The minibinder covered a surface of a flavin reductase-like domain-containing protein from Actinomycetes, where a largely hydrophobic patch of strand residues lies beside a short helix and a charged loop.

Target sequence: MSCRGAGPTTDEIKAFHRKFVTGVTIVTTGDGGEPRGLALNAFTSVTVTPAMVLVCVAKSSTTHDALFGADHFAVNLLSRDQLDVAGRFATKSPDKFTGLAWHFGEHGCPIIDDSCAHLEAEITMRVRTSTHTVFFGRVLNARSSDAAPLVYLGSAFFDGARLQPMAT

Starting binder sequence: RLDLREARRVFREVIELAERRPFSADDQRILTAIRLLLASLEEAERRGDDDFDLNEFEEGIRQYMLRQARRLLREYRRRR

Predicted starting complex, target first:
């Protein structure tokens, strides 16, 4: 219920977002040979041909400035078996990569081992709002496996292998 | 907004309980994530690490894990 055109409450916006199912990503970049990354679900494909994606990163994130200065980023889609990786990135530790199985991709971005898919993208445009930067990237490579994804819905995580197709 | 000291305490409790009681396969998967989160939080505490911003999604993951830890404590403390 809006009163006098005041717009939606924060609770109304969060309730809307809880209905939108997403995967779980770790967005990464290299920073002078140092791995940087954050967990987020603000990722979308802009177009397949030519392949372009975007990610929305809060300016307050410690990874934001590394991304802003970077030429590339990677998007790592976590698999059903990687809830632990999601948990790792939900810490206040500045050292999120110690003990994580990862390697540098062809374009210098950390690639998280055993994810169900990843891509590396060249940053082509940065659109700033007061709170976030939207990074657009031209996809340079993409790989996927048969592993089922980790799924996020309603502030909860689900095993993507347990999803049932709708009957036809 | 979760108090990290409270979160670490609850995580330690459920891990200790899991040493005394078998958890189901599904709950073991959640417990594994809790162990890794706790290890990371304890390492950061030992370093005196900077308080850095988690984005809303990362904060949501932490809150989810705490909810799961509390559920596990409730469920497994009643079992014999």
């Amino acid at each position: 219920m809006s009163c006098r055109g005041a717009g939606p409450t924060t609770d109304e916006i969060k309730a809307f977002h809880r209905k939108f199912v997403t995967g779980v990503t770790i967005v990464t970049t290299g920073d002078g040979g140092e791995p940087r990354g954050l967990a987020l679900n603000a990722f979308t494909s802009v177009t397949v041909t030519p392949a372009m994606v975007l990610v929305c990163v809060a300016k307050s994130s410690t990874t934001h400035d590394a991304l802003f200065g970077a030429d590339h980023f990677a998007v790592n889609l976590l698999s059903r078996d990687q809830l632990d990786v999601a948990g790792r990135f939900a810490t206040k530790s500045p050292d999120k990569f110690t003990g994580l199985a990862w390697h540098f991709g062809e374009h210098g971005c950390p690639i998280i081992d055993d994810s169900c898919a990843h891509l590396e993208a060249e940053i082509t445009m940065r659109v700033r709002t007061s709170t976030h930067t939207v990074f657009f990237g031209r996809v340079l490579n993409a790989r996927s496996s048969d592993a089922a994804p980790l799924v996020y819905l309603g502030s909860a995580f689900f095993d993507g292998a347990r999803l049932q197709p709708m009957a036809t | 907004r979760l108090d990290l000291r409270e979160a670490r305490r609850v995580f330690r409790e459920v891990i200790e309980l899991a040493e005394r009681r078998p958890f189901s396969a599904d709950d073991q998967r959640i417990l594994t994530a809790i162990r890794l989160l706790l290890a990371s939080l304890e390492e950061a505490e030992r370093r005196g690490d900077d308080d850095f911003d988690l984005n809303e999604f990362e904060e949501g993951i932490r809150q989810y894990m705490l909810r799961q830890a509390r559920r596990l404590l409730r469920e497994y403390r009643r079992r014999r």

In the starting model, the binder's third helix placed Phe57, Ile61 and Tyr64 on the patch around target Phe157. Its second helix ran along target Leu83, Asp84 and Thr91. All structures were predicted, and every verdict on binding was computed from them rather than measured. Each mutant was compared with the parent, the best design up to that point, and its mutations were kept only where stated.

## Ile61Ala

Ile61Ala left predicted binding unchanged. In the third helix, isoleucine had rested against target Ala86, Ala90 and Phe157, whereas alanine reached only Phe157. The extra hydrophobic contact was apparently dispensable in this parent.

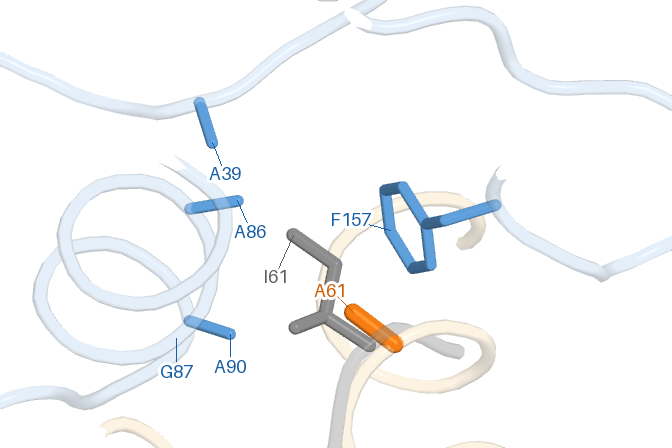
Ile61Ala, with the old side chain in gray, the new one in orange, and target residues including Ala86, Ala90 and Phe157 in blue. In every panel, a dashed line is a polar contact in that particular model; the text goes by what most predictions agree on, which may be fewer bonds.

## Phe57Asn + Ile61Leu

Phe57Asn + Ile61Leu was predicted to be severely damaging. Binder Phe57 had filled a pocket lined by target Val24, Ala39, Leu40, Asn41, Tyr152 and Phe157. The mutant could not be placed reliably, so its contacts were unknown. A short, polar asparagine may suit this pocket poorly, although the two mutations were not separated here.

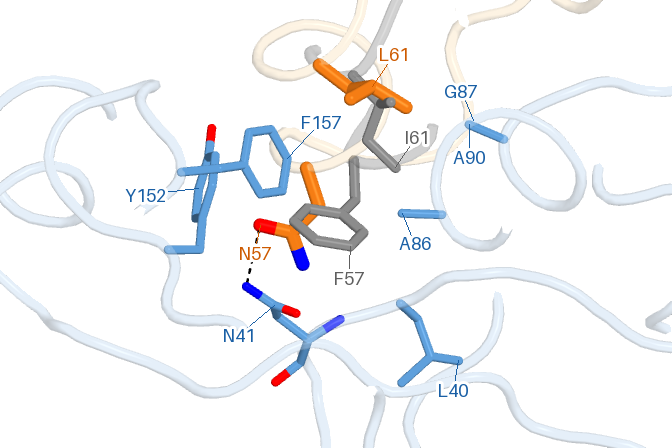
Phe57Asn + Ile61Leu, with target Leu40, Asn41, Ala90, Tyr152 and Phe157.

## Ser40Gln

Ser40Gln was predicted to be harmless. Both side chains at this second-helix position lay against target Thr91, and binder Leu54 gained a contact with target Lys92. A longer neutral side chain seemed to offer the loop little more than serine had.

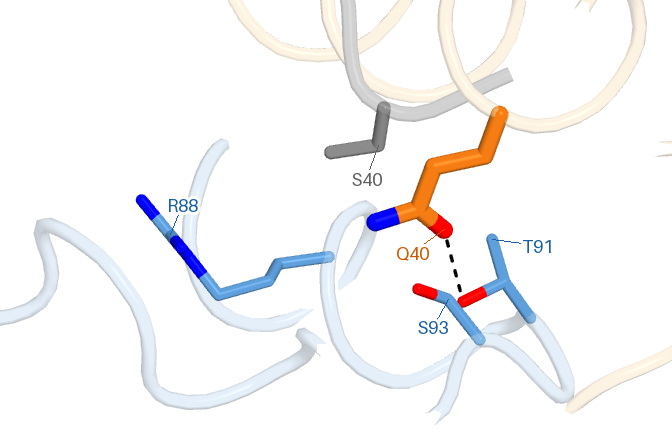
Ser40Gln beside target Arg88, Thr91 and Ser93.

## Glu58Asp

Predicted binding was about the same with Glu58Asp. Glutamate had formed a salt bridge with target Lys96, hydrogen-bonded to the Ala39 backbone and contacted Phe89 and Ala90. The shorter aspartate only grazed Ala39 and Ala90. The binder shifted, and new salt bridges from its Arg29 and Glu56 to target Asp84 and Arg18, respectively, may have compensated.

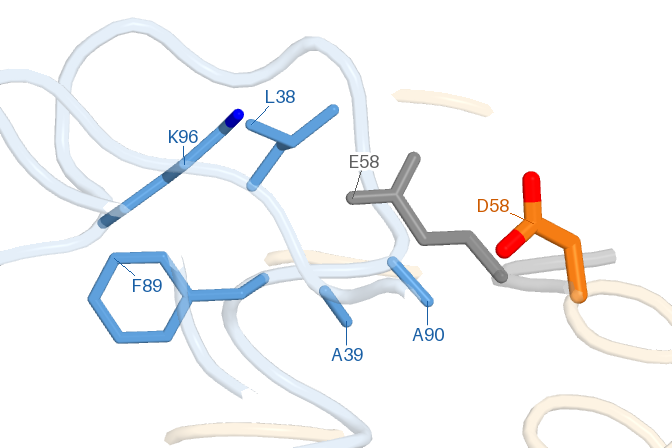
Glu58Asp, with target Ala39, Phe89, Ala90 and Lys96.

## Asp26Glu + Phe57Gln

Asp26Glu + Phe57Gln was predicted to be tolerated. The binder moved, and its residue 26 lost a salt bridge to target Arg162. Gln57 retained contact with target Val24, Leu40, Asn41 and Tyr152 and added a hydrogen bond to the Gly23 backbone. Glutamine may be long enough to fill part of the pocket while finding a partner for its amide.

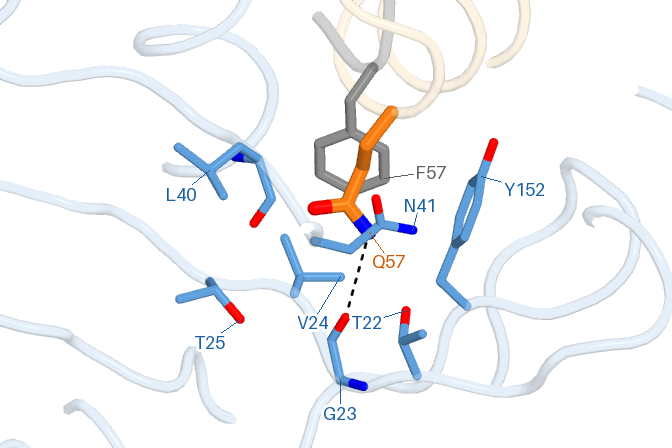
Phe57Gln among target Gly23, Val24, Leu40, Asn41 and Tyr152.

## Phe57Ile + Ile61Leu

With Phe57Ile + Ile61Leu, predicted binding was essentially unchanged. Ile57 stayed in the pocket but lost target Ala39 and Phe157, while Leu61 kept the earlier contacts and added target Gly87. Since this mutant differed from Phe57Asn + Ile61Leu only at position 57, asparagine was the likely cause of that earlier loss.

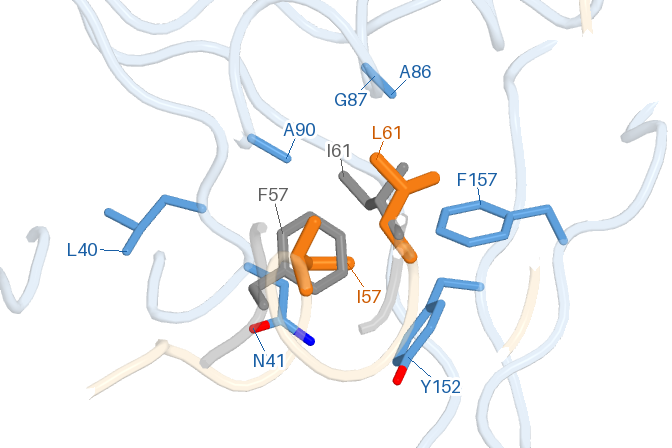
Phe57Ile + Ile61Leu, with target Leu40, Asn41, Gly87, Tyr152 and Phe157.

## Ala33His + Asp49Leu

Ala33His + Asp49Leu made no appreciable difference to predicted binding. His33 kept alanine's contact with target Leu83 and also reached Asp84, which binder Leu36 no longer touched. In the binder's loop, residue 49 left target Pro94 and only brushed Lys92. These small gains and losses may have balanced.

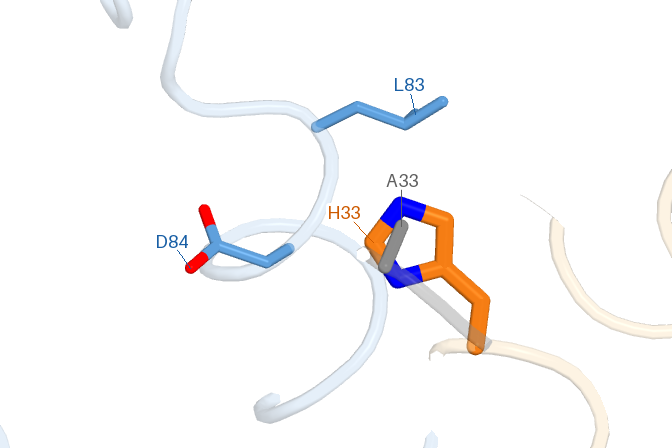
Ala33His next to target Leu83 and Asp84.

## Ser40Asp

Ser40Asp was predicted to strengthen binding and was carried forward. Aspartate kept the contact with target Thr91, reached Lys92 and hydrogen-bonded to its backbone. A short carboxylate is a good acceptor for a backbone NH, which may explain a gain that glutamine had not provided. The binder also shifted, pairing its Arg29 with target Asp84 in a salt bridge and drawing its Met65 away from target Leu83.

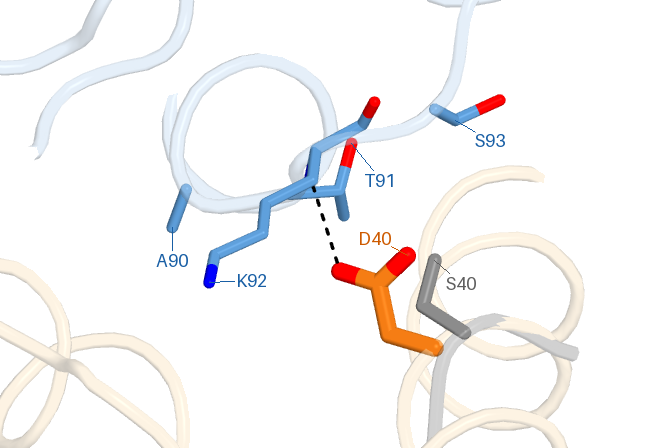
Ser40Asp near target Thr91, Lys92 and Ser93, with the old binder laid onto the new pose.

## Arg29Ala + Glu56Gln

The Arg29Ala + Glu56Gln mutant was a poorer predicted binder. In the parent, Arg29 had formed a salt bridge with target Asp84, and Glu56 another with target Lys14. The neutral replacements still touched these partners but could not pair with their charges. Either lost bridge, or both, could account for the decline.

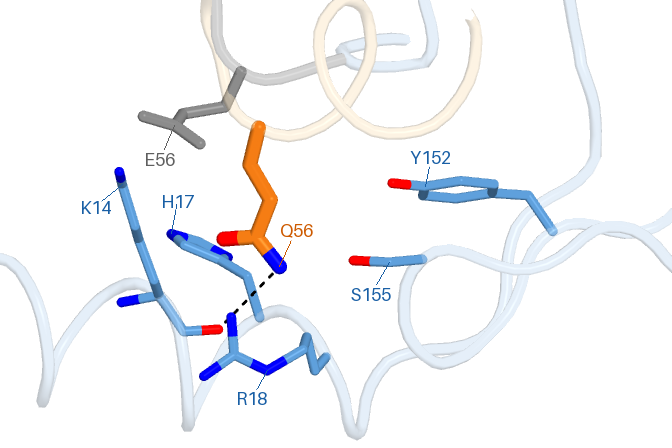
Glu56Gln, with target Lys14, His17 and Arg18.

## Ala33Gln + Glu58Val

Predicted binding was sharply reduced by Ala33Gln + Glu58Val. Ala33 had sat against target Asp84 and Gly87, and Glu58 against target Ala90. No dependable arrangement emerged for the mutant complex. Glutamine might crowd the target helix, and valine is a relatively poor helix former, but neither explanation could be checked against contacts.

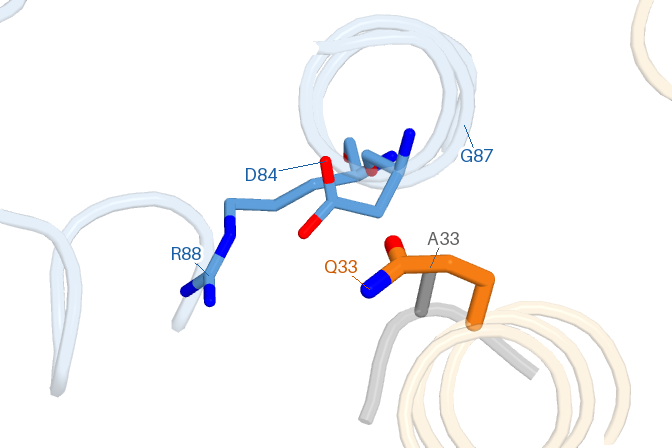
Ala33Gln, with target Asp84, Gly87 and Arg88.

## Leu4Ile + Asn55Asp

Leu4Ile + Asn55Asp was predicted to be advantageous, and the mutant became the parent. Neither original residue had a consistent target contact in the preceding parent. Ile4, in the first helix, still had none, and Asp55, in the loop before the third helix, lightly touched target Ala58. The contacts did not explain the gain.

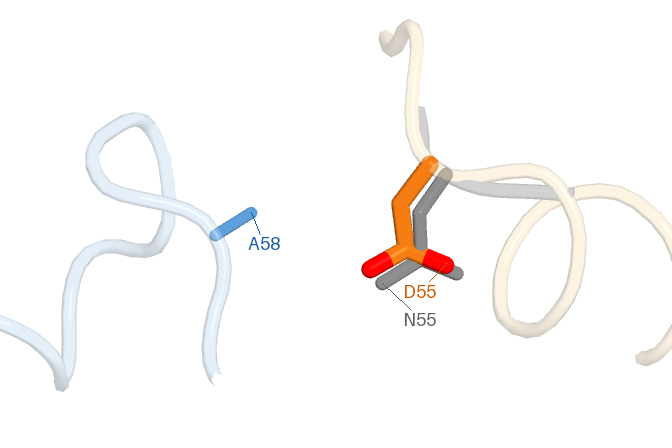
Asn55Asp beside target Ala58.

## Leu31Arg + Leu36Trp

Leu31Arg + Leu36Trp improved predicted binding, and both mutations were retained. Leu36 had contacted only target Arg88, whereas tryptophan also spanned Ser93, Asp95 and Lys96. Its broad ring can lie against the aliphatic parts of charged side chains, making it the more plausible contributor, although it was not tested alone. Binder residue 31 made no lasting target contact in either form, and binder Arg29 moved its salt bridge from target Asp84 to Asp81.

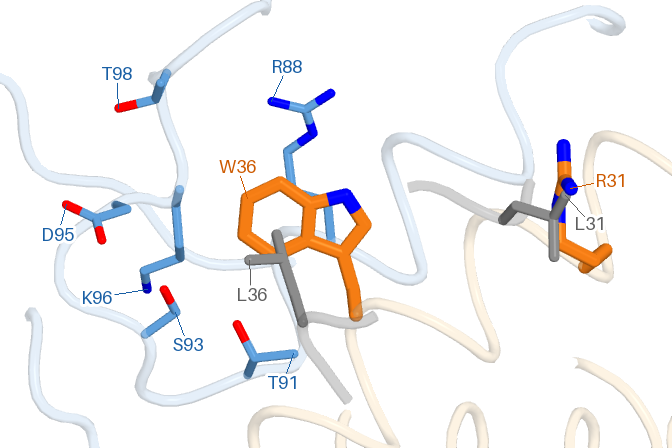
Leu31Arg + Leu36Trp, with target Arg88, Ser93, Asp95 and Lys96.

## Ala33Ser + Tyr64Arg

Ala33Ser + Tyr64Arg was predicted to weaken binding greatly. Ala33 had only skimmed the target helix, while serine hydrogen-bonded to the backbone of its Asp84. Tyr64 had covered target Ala156 and Phe157, whereas arginine contacted Leu83 and Phe157. Binder Arg29 also left target Asp81 for Asp84. Exchanging an aromatic ring for a charge on the hydrophobic patch may have been costly, but serine could also have contributed.

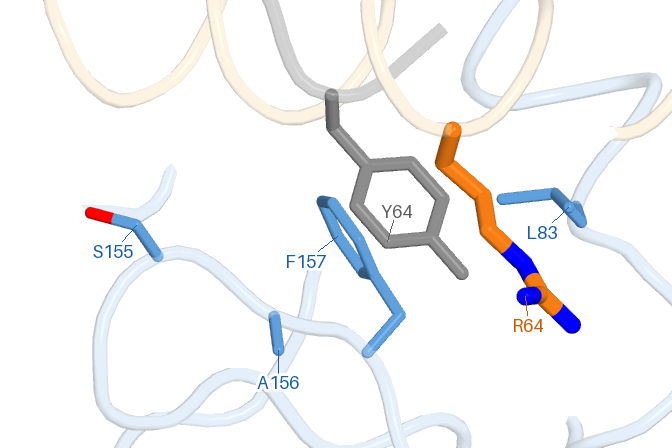
Tyr64Arg, with target Leu83, Ala156 and Phe157.

## Ala33Lys + Glu56Lys

Ala33Lys + Glu56Lys gave a much poorer predicted binder. The modelled complex was too uncertain for new contacts to be assigned. Lysine at binder position 33 may have been too large for the space beside target Gly87, and at position 56 it would be expected to repel target Lys14, the former salt-bridge partner.

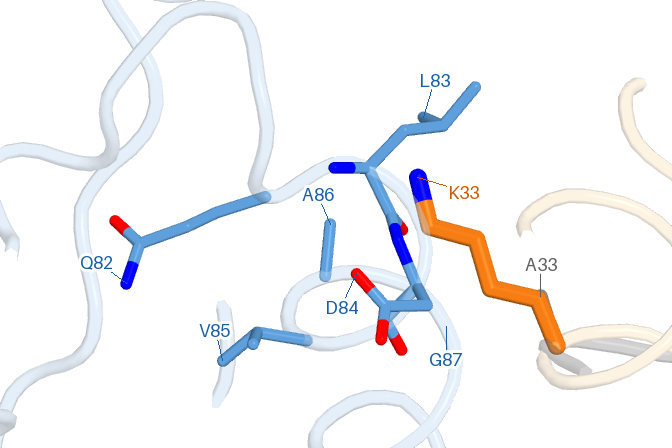
Ala33Lys near target Leu83, Asp84 and Gly87, with the mutant laid onto the parent's pose.

## Leu37Lys

The single mutation Leu37Lys was predicted to be very harmful. Leucine, in the second helix, had made only light contact with target Gly87, Ala90 and Thr91. Lysine formed a hydrogen bond to the Ala90 backbone, while binder Arg62 lost its own bond to that backbone. The exchange may have left a charge poorly solvated between the proteins without adding a net interaction.

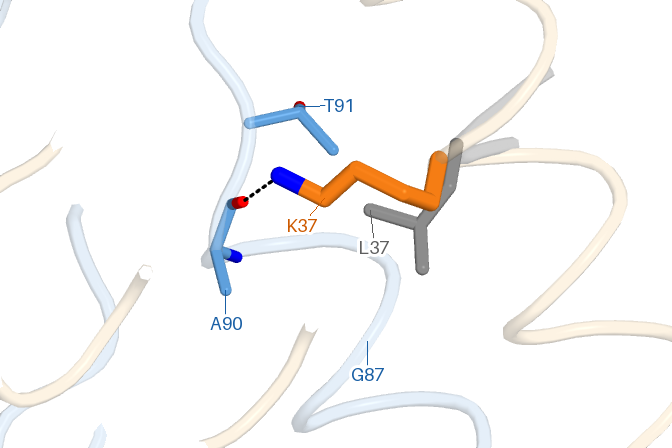
Leu37Lys beside target Gly87, Ala90 and Thr91.

## Glu58Met + Ile61Gln

Predicted binding was reduced with Glu58Met + Ile61Gln. Met58 touched target Ala90 as glutamate had, but Gln61 lost Ala90 and kept only Phe157. Binder Phe57 also lost target Val24, and binder Arg62 its backbone hydrogen bond. Alanine and leucine had been tolerated at position 61 in the starting background, so polarity may have mattered more than size, though a role for Met58 was not excluded.

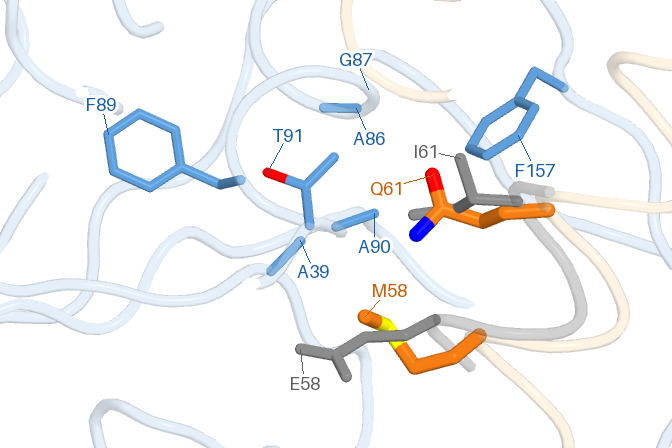
Glu58Met + Ile61Gln, with target Ala39, Ala86, Ala90 and Phe157.

## Pro22Gly + Phe57Ile

Pro22Gly + Phe57Ile was predicted to weaken binding. Ile57 kept target Ala39, Leu40, Asn41 and Tyr152 but no longer reached Val24 or Phe157. Binder residue 22 had no stable target contact before or after, although glycine could have loosened its loop. Because Ile57 had been tolerated alongside Leu61, incomplete filling of the pocket was at most a context-dependent explanation.

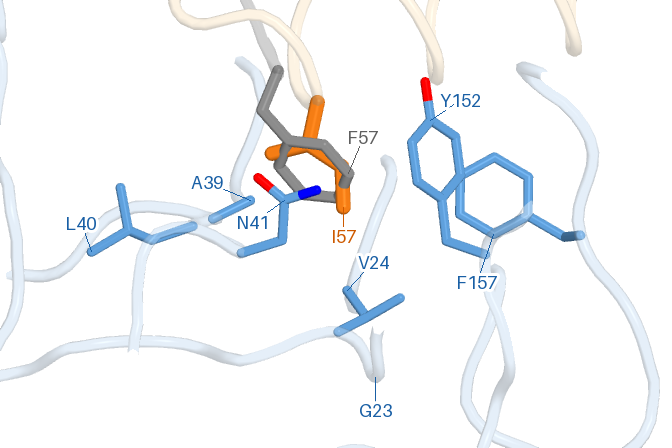
Phe57Ile among target Val24, Ala39, Leu40, Asn41, Tyr152 and Phe157.

## Asp50Asn + Met65Gln

Asp50Asn + Met65Gln greatly reduced predicted binding. In this parent Met65 lay against target Leu83, whereas glutamine only grazed Gly87. Binder Arg29 also lost its hydrogen bond to the backbone of target Asp81. Residue 50, in a binder loop, had no persistent target contact either way, so the lost hydrophobic contact was the likelier cause, though it was not isolated.

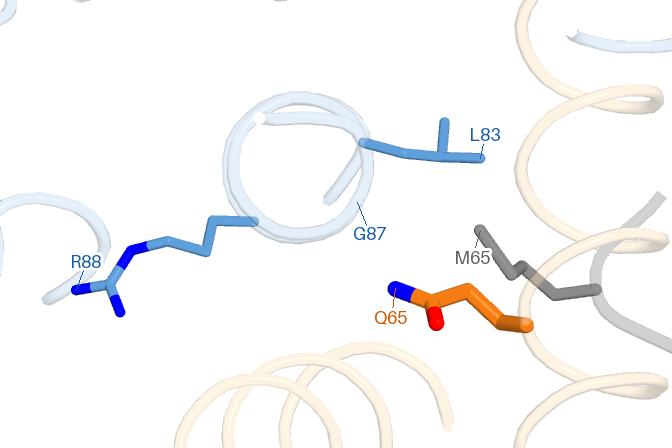
Met65Gln, with target Leu83, Gly87 and Arg88.

## The resulting design

The best design combined Leu4Ile + Leu31Arg + Leu36Trp + Ser40Asp + Asn55Asp. It was a far better predicted binder than the starting design, and its interface was modelled with confidence.

Final binder sequence: RLDIREARRVFREVIELAERRPFSADDQRIRTAIRWLLADLEEAERRGDDDFDLDEFEEGIRQYMLRQARRLLREYRRRR

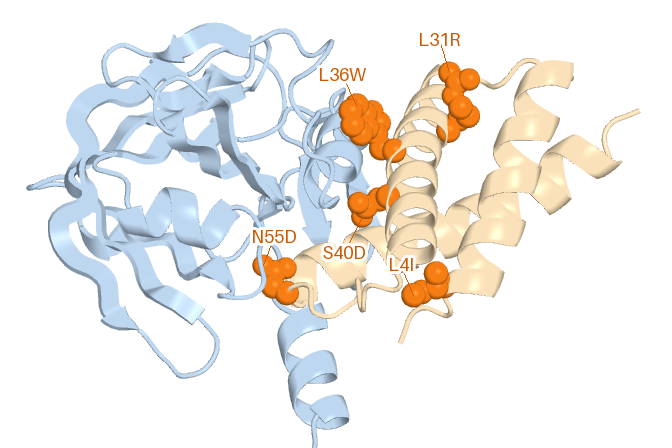
The whole final complex, with the target in pale blue, the binder in pale orange and side chains that differ from the start as orange spheres.

On the binder's third helix, the predictions favored a hydrophobic face: Phe57 in the pocket around target Val24 and Tyr152, a nonpolar residue at 61 and aromatic Tyr64 against target Phe157, and Met65 against target Leu83. Positions 57, 58 and 61 allowed some variation in the starting background. On the second helix, they favored aspartate at 40, bonded to the backbone of target Lys92, and probably a broad aromatic ring at 36 against target Arg88 and the charged loop. Around this core, binder Arg29 and Glu56 paired with opposite charges on target Asp81 and Lys14, and binder Arg62 and Arg67 bonded to the backbones of target Ala90 and Ser155.

The clearest thing to avoid was lysine in place of binder Leu37, followed by asparagine at 57. With less certainty, because the mutations came in pairs, the predictions also disfavored polar or charged residues at 61, 64 and 65, loss of the charges at 29 and 56, and replacement of the small Ala33 once Asp40 was present.